Reshaping a minibinder against a Marinobacter tail assembly chaperone

The starting design is a 66-residue minibinder with three helices, all of which touch its target, a tail assembly chaperone from Marinobacter sp. The structures and binding changes described here are computed, and none has been confirmed by measurement.

Target sequence: MTDRDEAVSNVVEGIEEEEKRERGEEQIVTLSTGVELKVSSVPKNFLYAVTSKFERPKVPTYFNEGKGREEENPDDPDYQEALDQYIVEIANASNNVVLLRGTQIERIPEGFPGPDSKEWIEEMEALDLPMINNSRVRYLAWVKGMAAPLDEDITLLMEEIGRLTGVTEADVADAVDRFQR

Starting binder: MSLEEEFAVGVNEIQDIFDKNPGDDEKILKDLKKFAKDNKINDFKLLQLLITLEAVMGDDDDDDDQ

Backbone model:
């Protein structure tokens, strides 16, 4: 009886927290196209996982005949360009994870094609874009290419998801500590 | 400038904060808060920037399992 009473109390507390989250932690965002997306928090660990998909450029070296050794040349312009591209790739992947995990369709305007619609798929084919049998990839492509075509659409989504995620000063401090190890 | 390019600028700017204050976490955090306030960056985006900078400046990420 005591264990059952405690289990019921824990379930009730979980339900109350979920209701508070839904009432205070979900928002409807209307994009420039009239598409409405429900936005939600994203687990912070997905931000960390993204970077492992990309290989950091290696700092080039040259042989220094005066010193008889290999030395790094981080100022090499080809390396600096590669590093800029590496950052851009991570930025794109990080935002893609946030959009994919932090948005759901709330409403699509009448006559506007959805992400699984024949119209969207035919448009991708007509534009010679890769067709992908992964519904998540199709959704993401539709968000970025059809539903949220302006940079300000994406910025609004990211800002709202970020607000709902509730990153704390402690989270930032932990990230600084990880960097410095 | 694209959103990704703006992000890259942000990564480079916070890298300067770390480079100027090696090992001084208190000063780094203070300067990061000022940077975020001056640029209207919320803590979520600041975290994205920090995670990206860690990847840029890591020396042995082939041994780290993330």
């Amino acid at each position: 009886m005591t264990d059952r009473d405690e289990a019921v109390s824990n379930v009730v507390e979980g339900i109350e927290e979920e209701e508070k989250r839904e009432r205070g932690e979900e928002q409807i965002v209307t994009l420039s196209t009239g598409v409405e997306l429900k936005v939600s928090s994203v687990p912070k660990n997905f931000l960390y996982a993204v970077t492992s998909k990309f290989e950091r450029p290696k700092v080039p070296t040259y042989f220094n005949e005066g010193k008889g050794r290999e030395e790094e040349n981080p100022d090499d312009p080809d390396y600096q360009e590669a590093l800029d591209q590496y950052i851009v790739e991570i930025a794109n992947a990080s935002n893609n994870v946030v959009l994919l995990r932090g948005t759901q369709i709330e409403r699509i305007p009448e006559g506007f094609p959805g992400p699984d619609s024949k119209e969207w798929i035919e448009e991708m084919e007509a534009l010679d874009l890769p067709m992908i049998n992964n519904s998540r990839v199709r959704y993401l492509a539709w968000v970025k290419g059809m539903a949220a075509p302006l940079d300000e659409d994406i910025t609004l989504l990211m800002e709202e998801i970020g607000r709902l995620t509730g990153v704390t000063e402690a989270d930032v401090a932990d990230a600084v500590d990880r960097f410095q190890r | 400038m694209s959103l990704e390019e703006e992000f890259a600028v942000g990564v480079n700017e916070i890298q300067d904060i770390f480079d100027k204050n090696p090992g001084d976490d208190e000063k780094i955090l203070k300067d990061l808060k000022k940077f975020a306030k001056d640029n209207k960056i919320n803590d979520f985006k600041l975290l994205q920037l920090l995670i990206t900078l860690e990847a840029v400046m890591g020396d042995d990420d082939d041994d780290d399992d993330q």

The binder's first helix lies along the target's Ile87, Ala91 and Asn92, and its second rests near the target's Val172 and Val176. The third runs across a largely hydrophobic surface that includes the target's Leu47, Val167 and Phe179. Each step makes two swaps in the best design so far and is compared with that design.

What do E4D and F7I do to binding? It is predicted to suffer. In the first helix, Asp4 gains a hydrogen bond to the target's Asn95 but loses the contacts Glu4 has with Val88 and Ala91. Ile7 still meets the target's Ala91, though it may cover less surface than the phenylalanine ring. Both swaps are dropped.

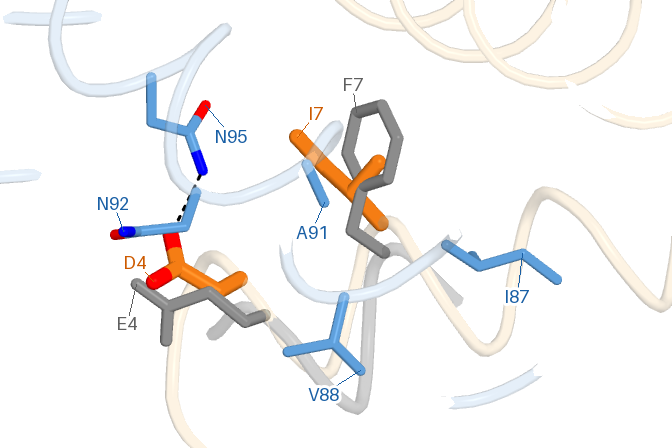
E4D and F7I near the target's Ala91, Asn92 and Asn95, with old side chains in gray, new ones in orange and target residues in blue. Here and below, any dashes link polar atoms that lie close in one sampled model; some don't hold up in repeat predictions, and the text doesn't count them.

Does the binder hold more tightly or more loosely with E54Y and V56D? Far more loosely, by prediction. Late in the third helix, Tyr54 gives up the glutamate's salt bridge to the target's Arg178. Asp56 forms one with the target's Arg56, but loses touch with Leu83 and Tyr86. Placing a charge at this greasy spot may be costly, and the pair is discarded.

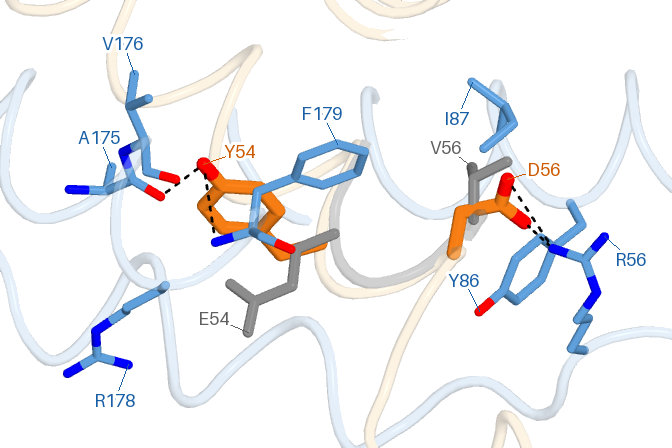
V56D and E54Y beside the target's Arg56, Ile87, Arg178 and Phe179.

Would it bind better or worse after G23E and L50M? Neither, as modelled. Loop position 23 only grazes the target's Gln180 either way, and Met50, another flexible hydrophobic residue, takes over leucine's contacts with the target's Ala175 and Val176. Neither swap is kept.

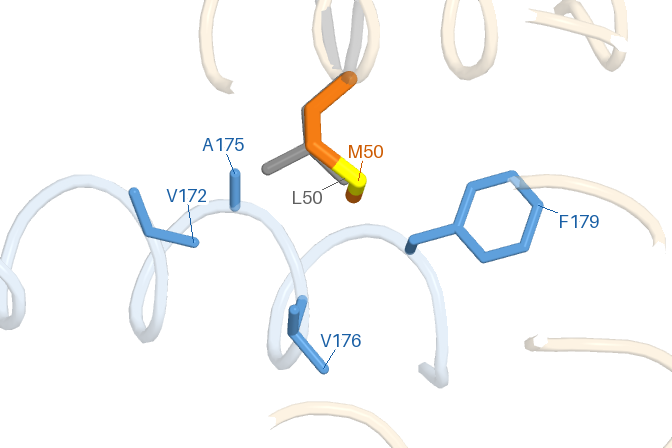
L50M next to the target's Ala175 and Val176.

Imagine a version with L3Y and F44L: how would its affinity compare? It is predicted to be lower. In the third helix, Phe44 sits among the target's Leu47, Val98, Gly162, Thr165 and Val167, while leucine reaches only Gly162 and Val167, which suggests an underfilled pocket. Tyr3 also leaves the target's Asp151 and Ile154 for Asn95. The starting design stays.

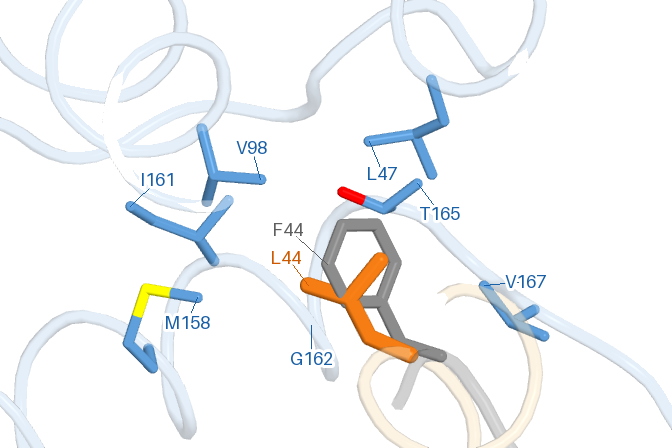
F44L among the target's Leu47, Val98, Gly162 and Val167.

What is the effect of L47Y and I51Q? Computed binding weakens. Midway along the third helix, Tyr47 keeps leucine's contacts with the target's Leu47 and Val167 and adds Lys44, Asp171 and Ala175. The polar Gln51 retains the target's Tyr48 but loses its Leu47. Both swaps bring polar groups to a hydrophobic patch, which may explain the cost, and both are dropped.

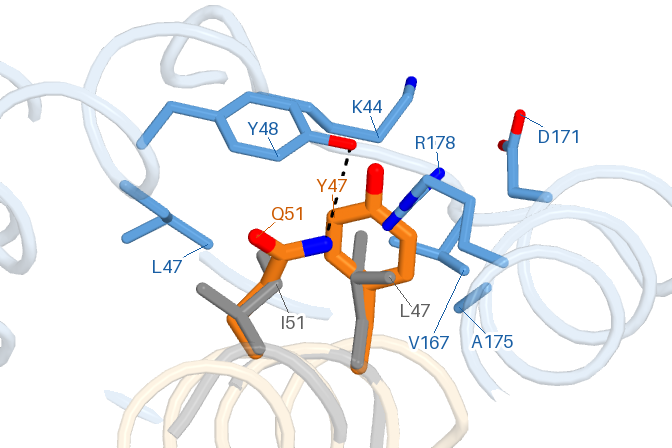
L47Y and I51Q near the target's Lys44, Leu47, Tyr48 and Val167.

Do F7L and N42K tighten or loosen the grip? They loosen it, in the model. Leu7 still touches the target's Ala91, while Lys42 loses the loop's faint contact around the target's Arg163. The contacts explain little, though this is another weaker design without the ring at position 7. It is set aside.

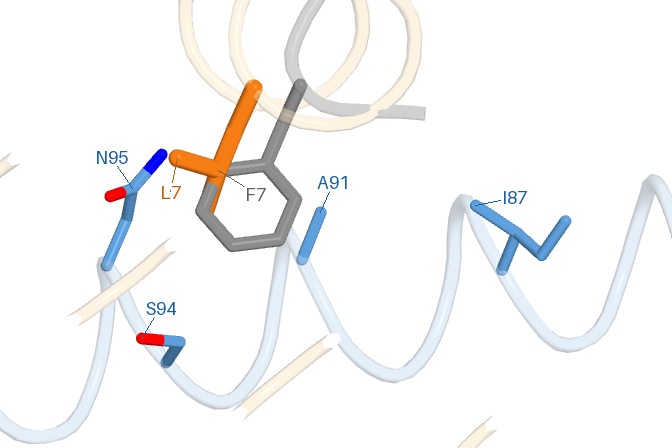
F7L beside the target's Ala91, Ser94 and Asn95.

Is binding better or worse with A8K and Q48M? It is expected to be similar. Lys8, in the first helix, adds a salt bridge to the target's Asp84. Met48, in the third, trades hydrogen bonds to the target's Ser94 and Asn95 for nonpolar contact with Ser94 and Met158. Gains and losses may cancel, and the swaps are not kept.

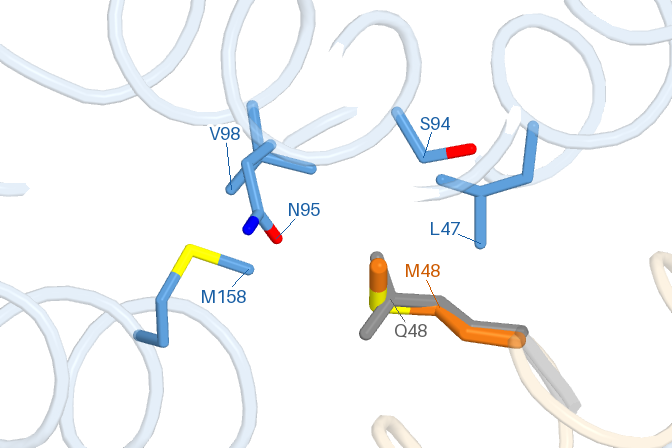
Q48M near the target's Ser94, Asn95 and Met158.

Suppose the binder carries L47F and M57E: where does its affinity land? Lower, by prediction. Phe47 reaches further across the target, to Lys44, Tyr48, Asp171 and Ala175, but the binder's neighboring Gln48 loses its hydrogen bond to Asn95. Glu57 gains a backbone hydrogen bond to the target's Arg56 while putting a charge against Phe179. Extra contacts need not mean a better fit, and this pair is dropped too.

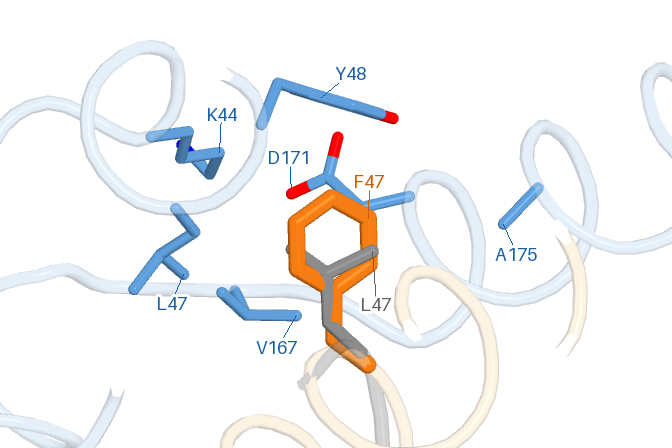
L47F among the target's Lys44, Leu47, Tyr48 and Asp171.

How do L29N and G58S affect binding? Modelled binding is about unaltered. In the second helix, Asn29 keeps only a trace of leucine's contact with the target's Ala173 and Val176 and loses Val172. Ser58 loses the glycine's backbone hydrogen bond to the target's Arg56. These contacts appear dispensable, but the starting design remains.

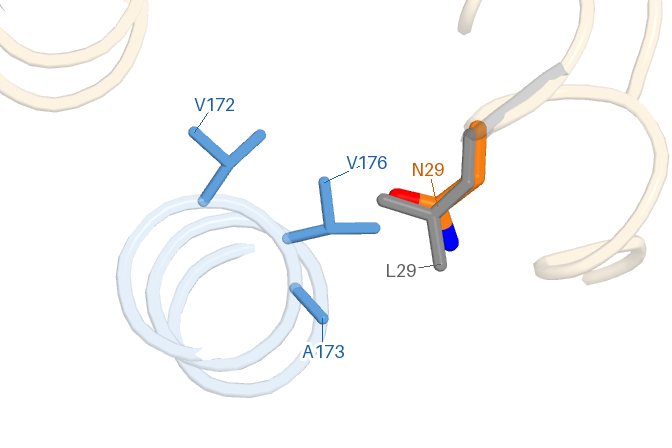
L29N beside the target's Val172, Ala173 and Val176.

Is the hold tighter or looser with E4S and L46I? Neither, according to the prediction. The short Ser4 mostly withdraws from the target's Val88, Ala91 and Asn92, and Ile46 only brushes the Val172 that leucine rests against. Both positions seem to have some slack. Nothing is carried forward.

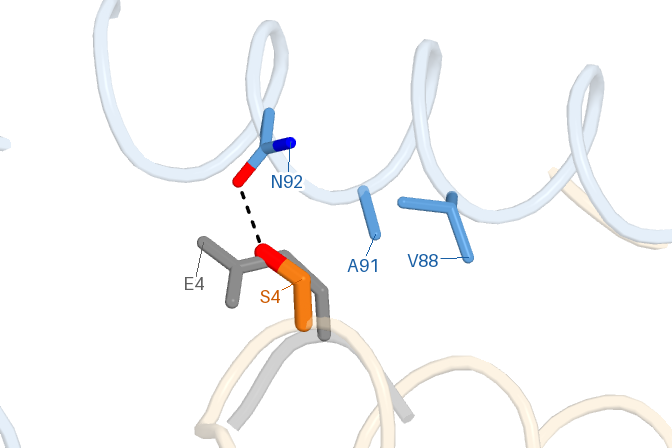
E4S near the target's Val88, Ala91 and Asn92.

How would the binder fare after S2F and F44A? Its computed binding is much worse. Position 2 has no lasting target contact before or after. Ala44 all but empties the pocket that phenylalanine fills, leaving a faint touch on the target's Gly162. That vacancy is the likely cause, in line with the milder loss seen with leucine, and the swaps are discarded.

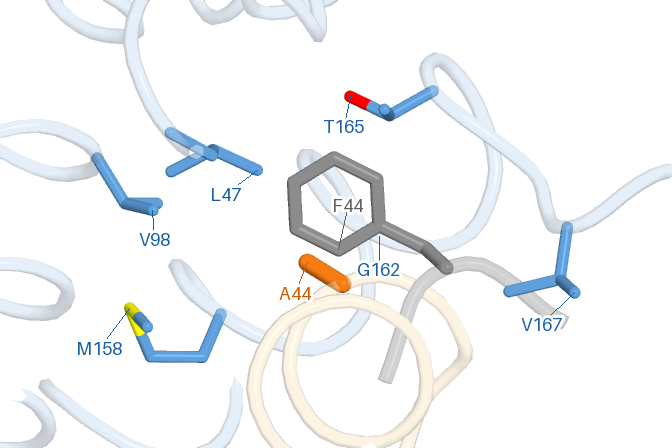
F44A among the target's Leu47, Val98, Gly162 and Val167.

Picture a version with A8N and L47V: how does its affinity compare? It is predicted to be far lower. Asn8 keeps the target's Ile87 and adds Asp84. The binder's shorter Val47 loses the target's Leu47 and Val167 and meets Val172 instead. With tyrosine and phenylalanine at 47 also appearing in weaker designs, leucine's size and shape seem to suit this site. The starting design still stands.

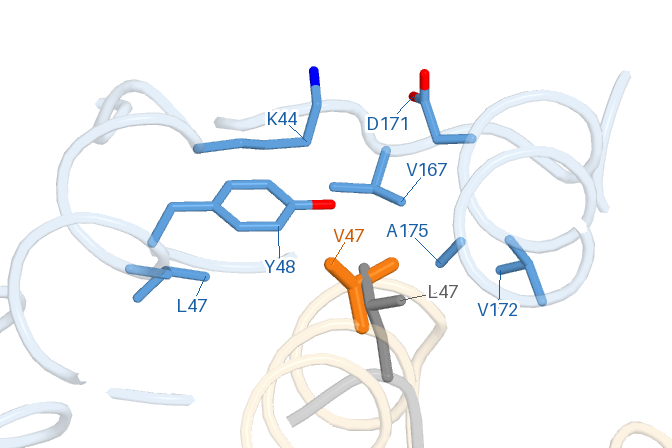
L47V near the target's Leu47, Val167 and Val172.

What do D25K and D43K do to binding? It is predicted to improve. In the second helix, Asp25 sits close to the target's like-charged Asp177. Lys25 forms a salt bridge there instead, giving up a hydrogen bond to Gln180. Early in the third helix, Lys43 keeps the target's Val167 and trades Val172 for Thr168 and Glu169. Positive charge plausibly suits this acidic stretch, though the credit cannot be divided. This becomes the best design so far.

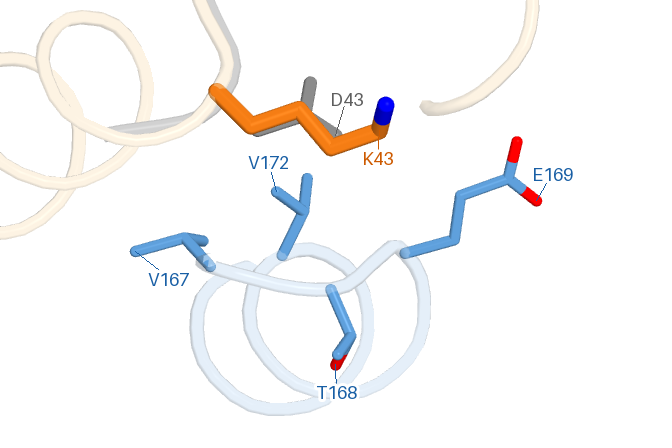
D43K beside the target's Val167, Thr168 and Glu169.

Does that design bind more tightly or more loosely with E4L and M57H? About equally well, in the model. Leu4 adds the target's Val88 to its contacts with Ala91 and Asn92, and His57 lies against the target's Phe179 as methionine does. With little changed, only the lysines carry on.

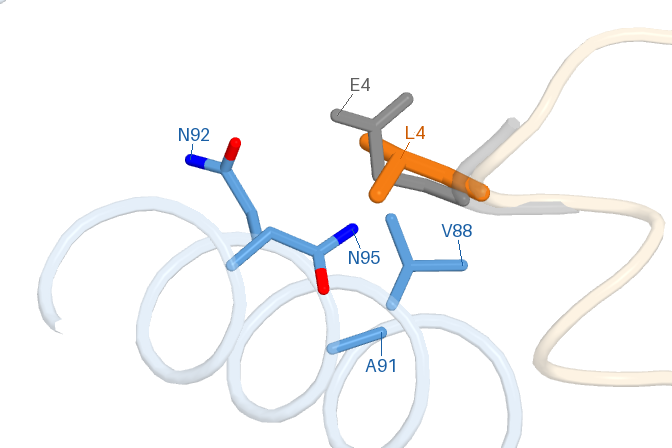
E4L near the target's Val88, Ala91 and Asn92.

Would it bind better or worse after N12Y and V56A? Better, by prediction. In the first helix, Asn12 only skims the target's Ile87, whereas Tyr12 lies against it and hydrogen bonds to Asp84. Ala56 keeps valine's contacts with the target's Tyr86 and Ile87. The binder's Glu54 and Ala55 gain backbone hydrogen bonds to the target's Arg56, and Ala55 another to Tyr86, although the binder's Lys33 loses its salt bridge to Glu169. The smaller alanine may let the helix end settle closer, but either swap could drive the gain. Both are kept.

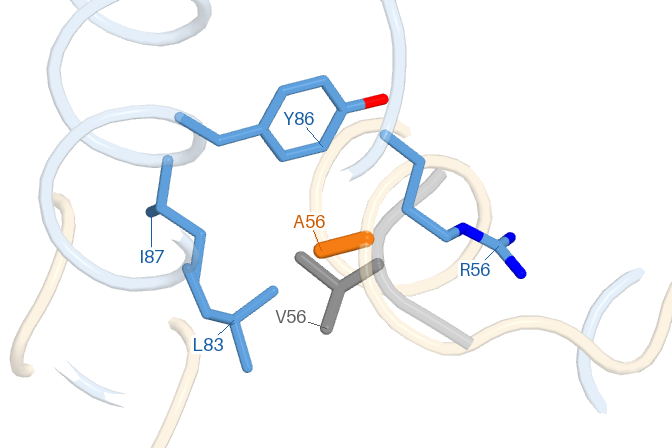
V56A beside the target's Arg56, Tyr86 and Ile87.

The best design overall carries N12Y, D25K, D43K and V56A. It is predicted to bind better than the start, with a confidently modelled interface.

Final binder: MSLEEEFAVGVYEIQDIFDKNPGDKEKILKDLKKFAKDNKINKFKLLQLLITLEAAMGDDDDDDDQ

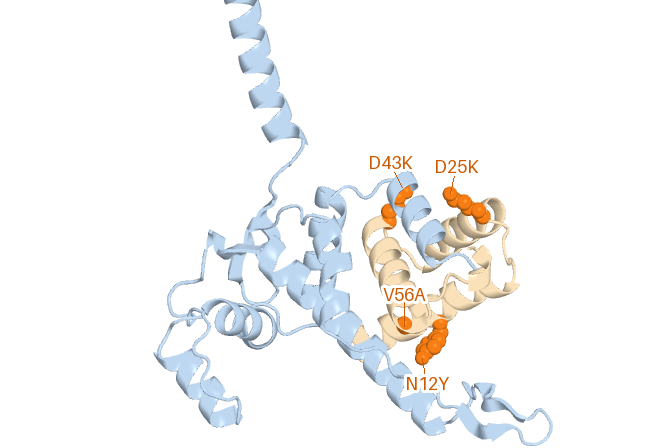
The final complex, with the target in pale blue, the binder in pale orange and the side chains that differ from the start as orange spheres.

Since the swaps come in pairs, what this target wants at any one position is an inference. The predictions favor a hydrophobic core on the binder's third helix, with a large ring at 44 in the pocket by the target's Val98 and Gly162, leucine at 47 and probably isoleucine at 51. They also favor keeping Phe7 over the target's Ala91 and Glu54 by its Arg178. Around that core they favor lysines at 25 and 43 facing the target's Asp177 and Glu169, tyrosine at 12 reaching Asp84, and a small nonpolar residue at 56. Binder positions 4, 29, 46 and 50 look more forgiving. The predictions argue against shrinking 44, making 47 shorter or aromatic, and placing an acid at 56 or next to the target's Asp177.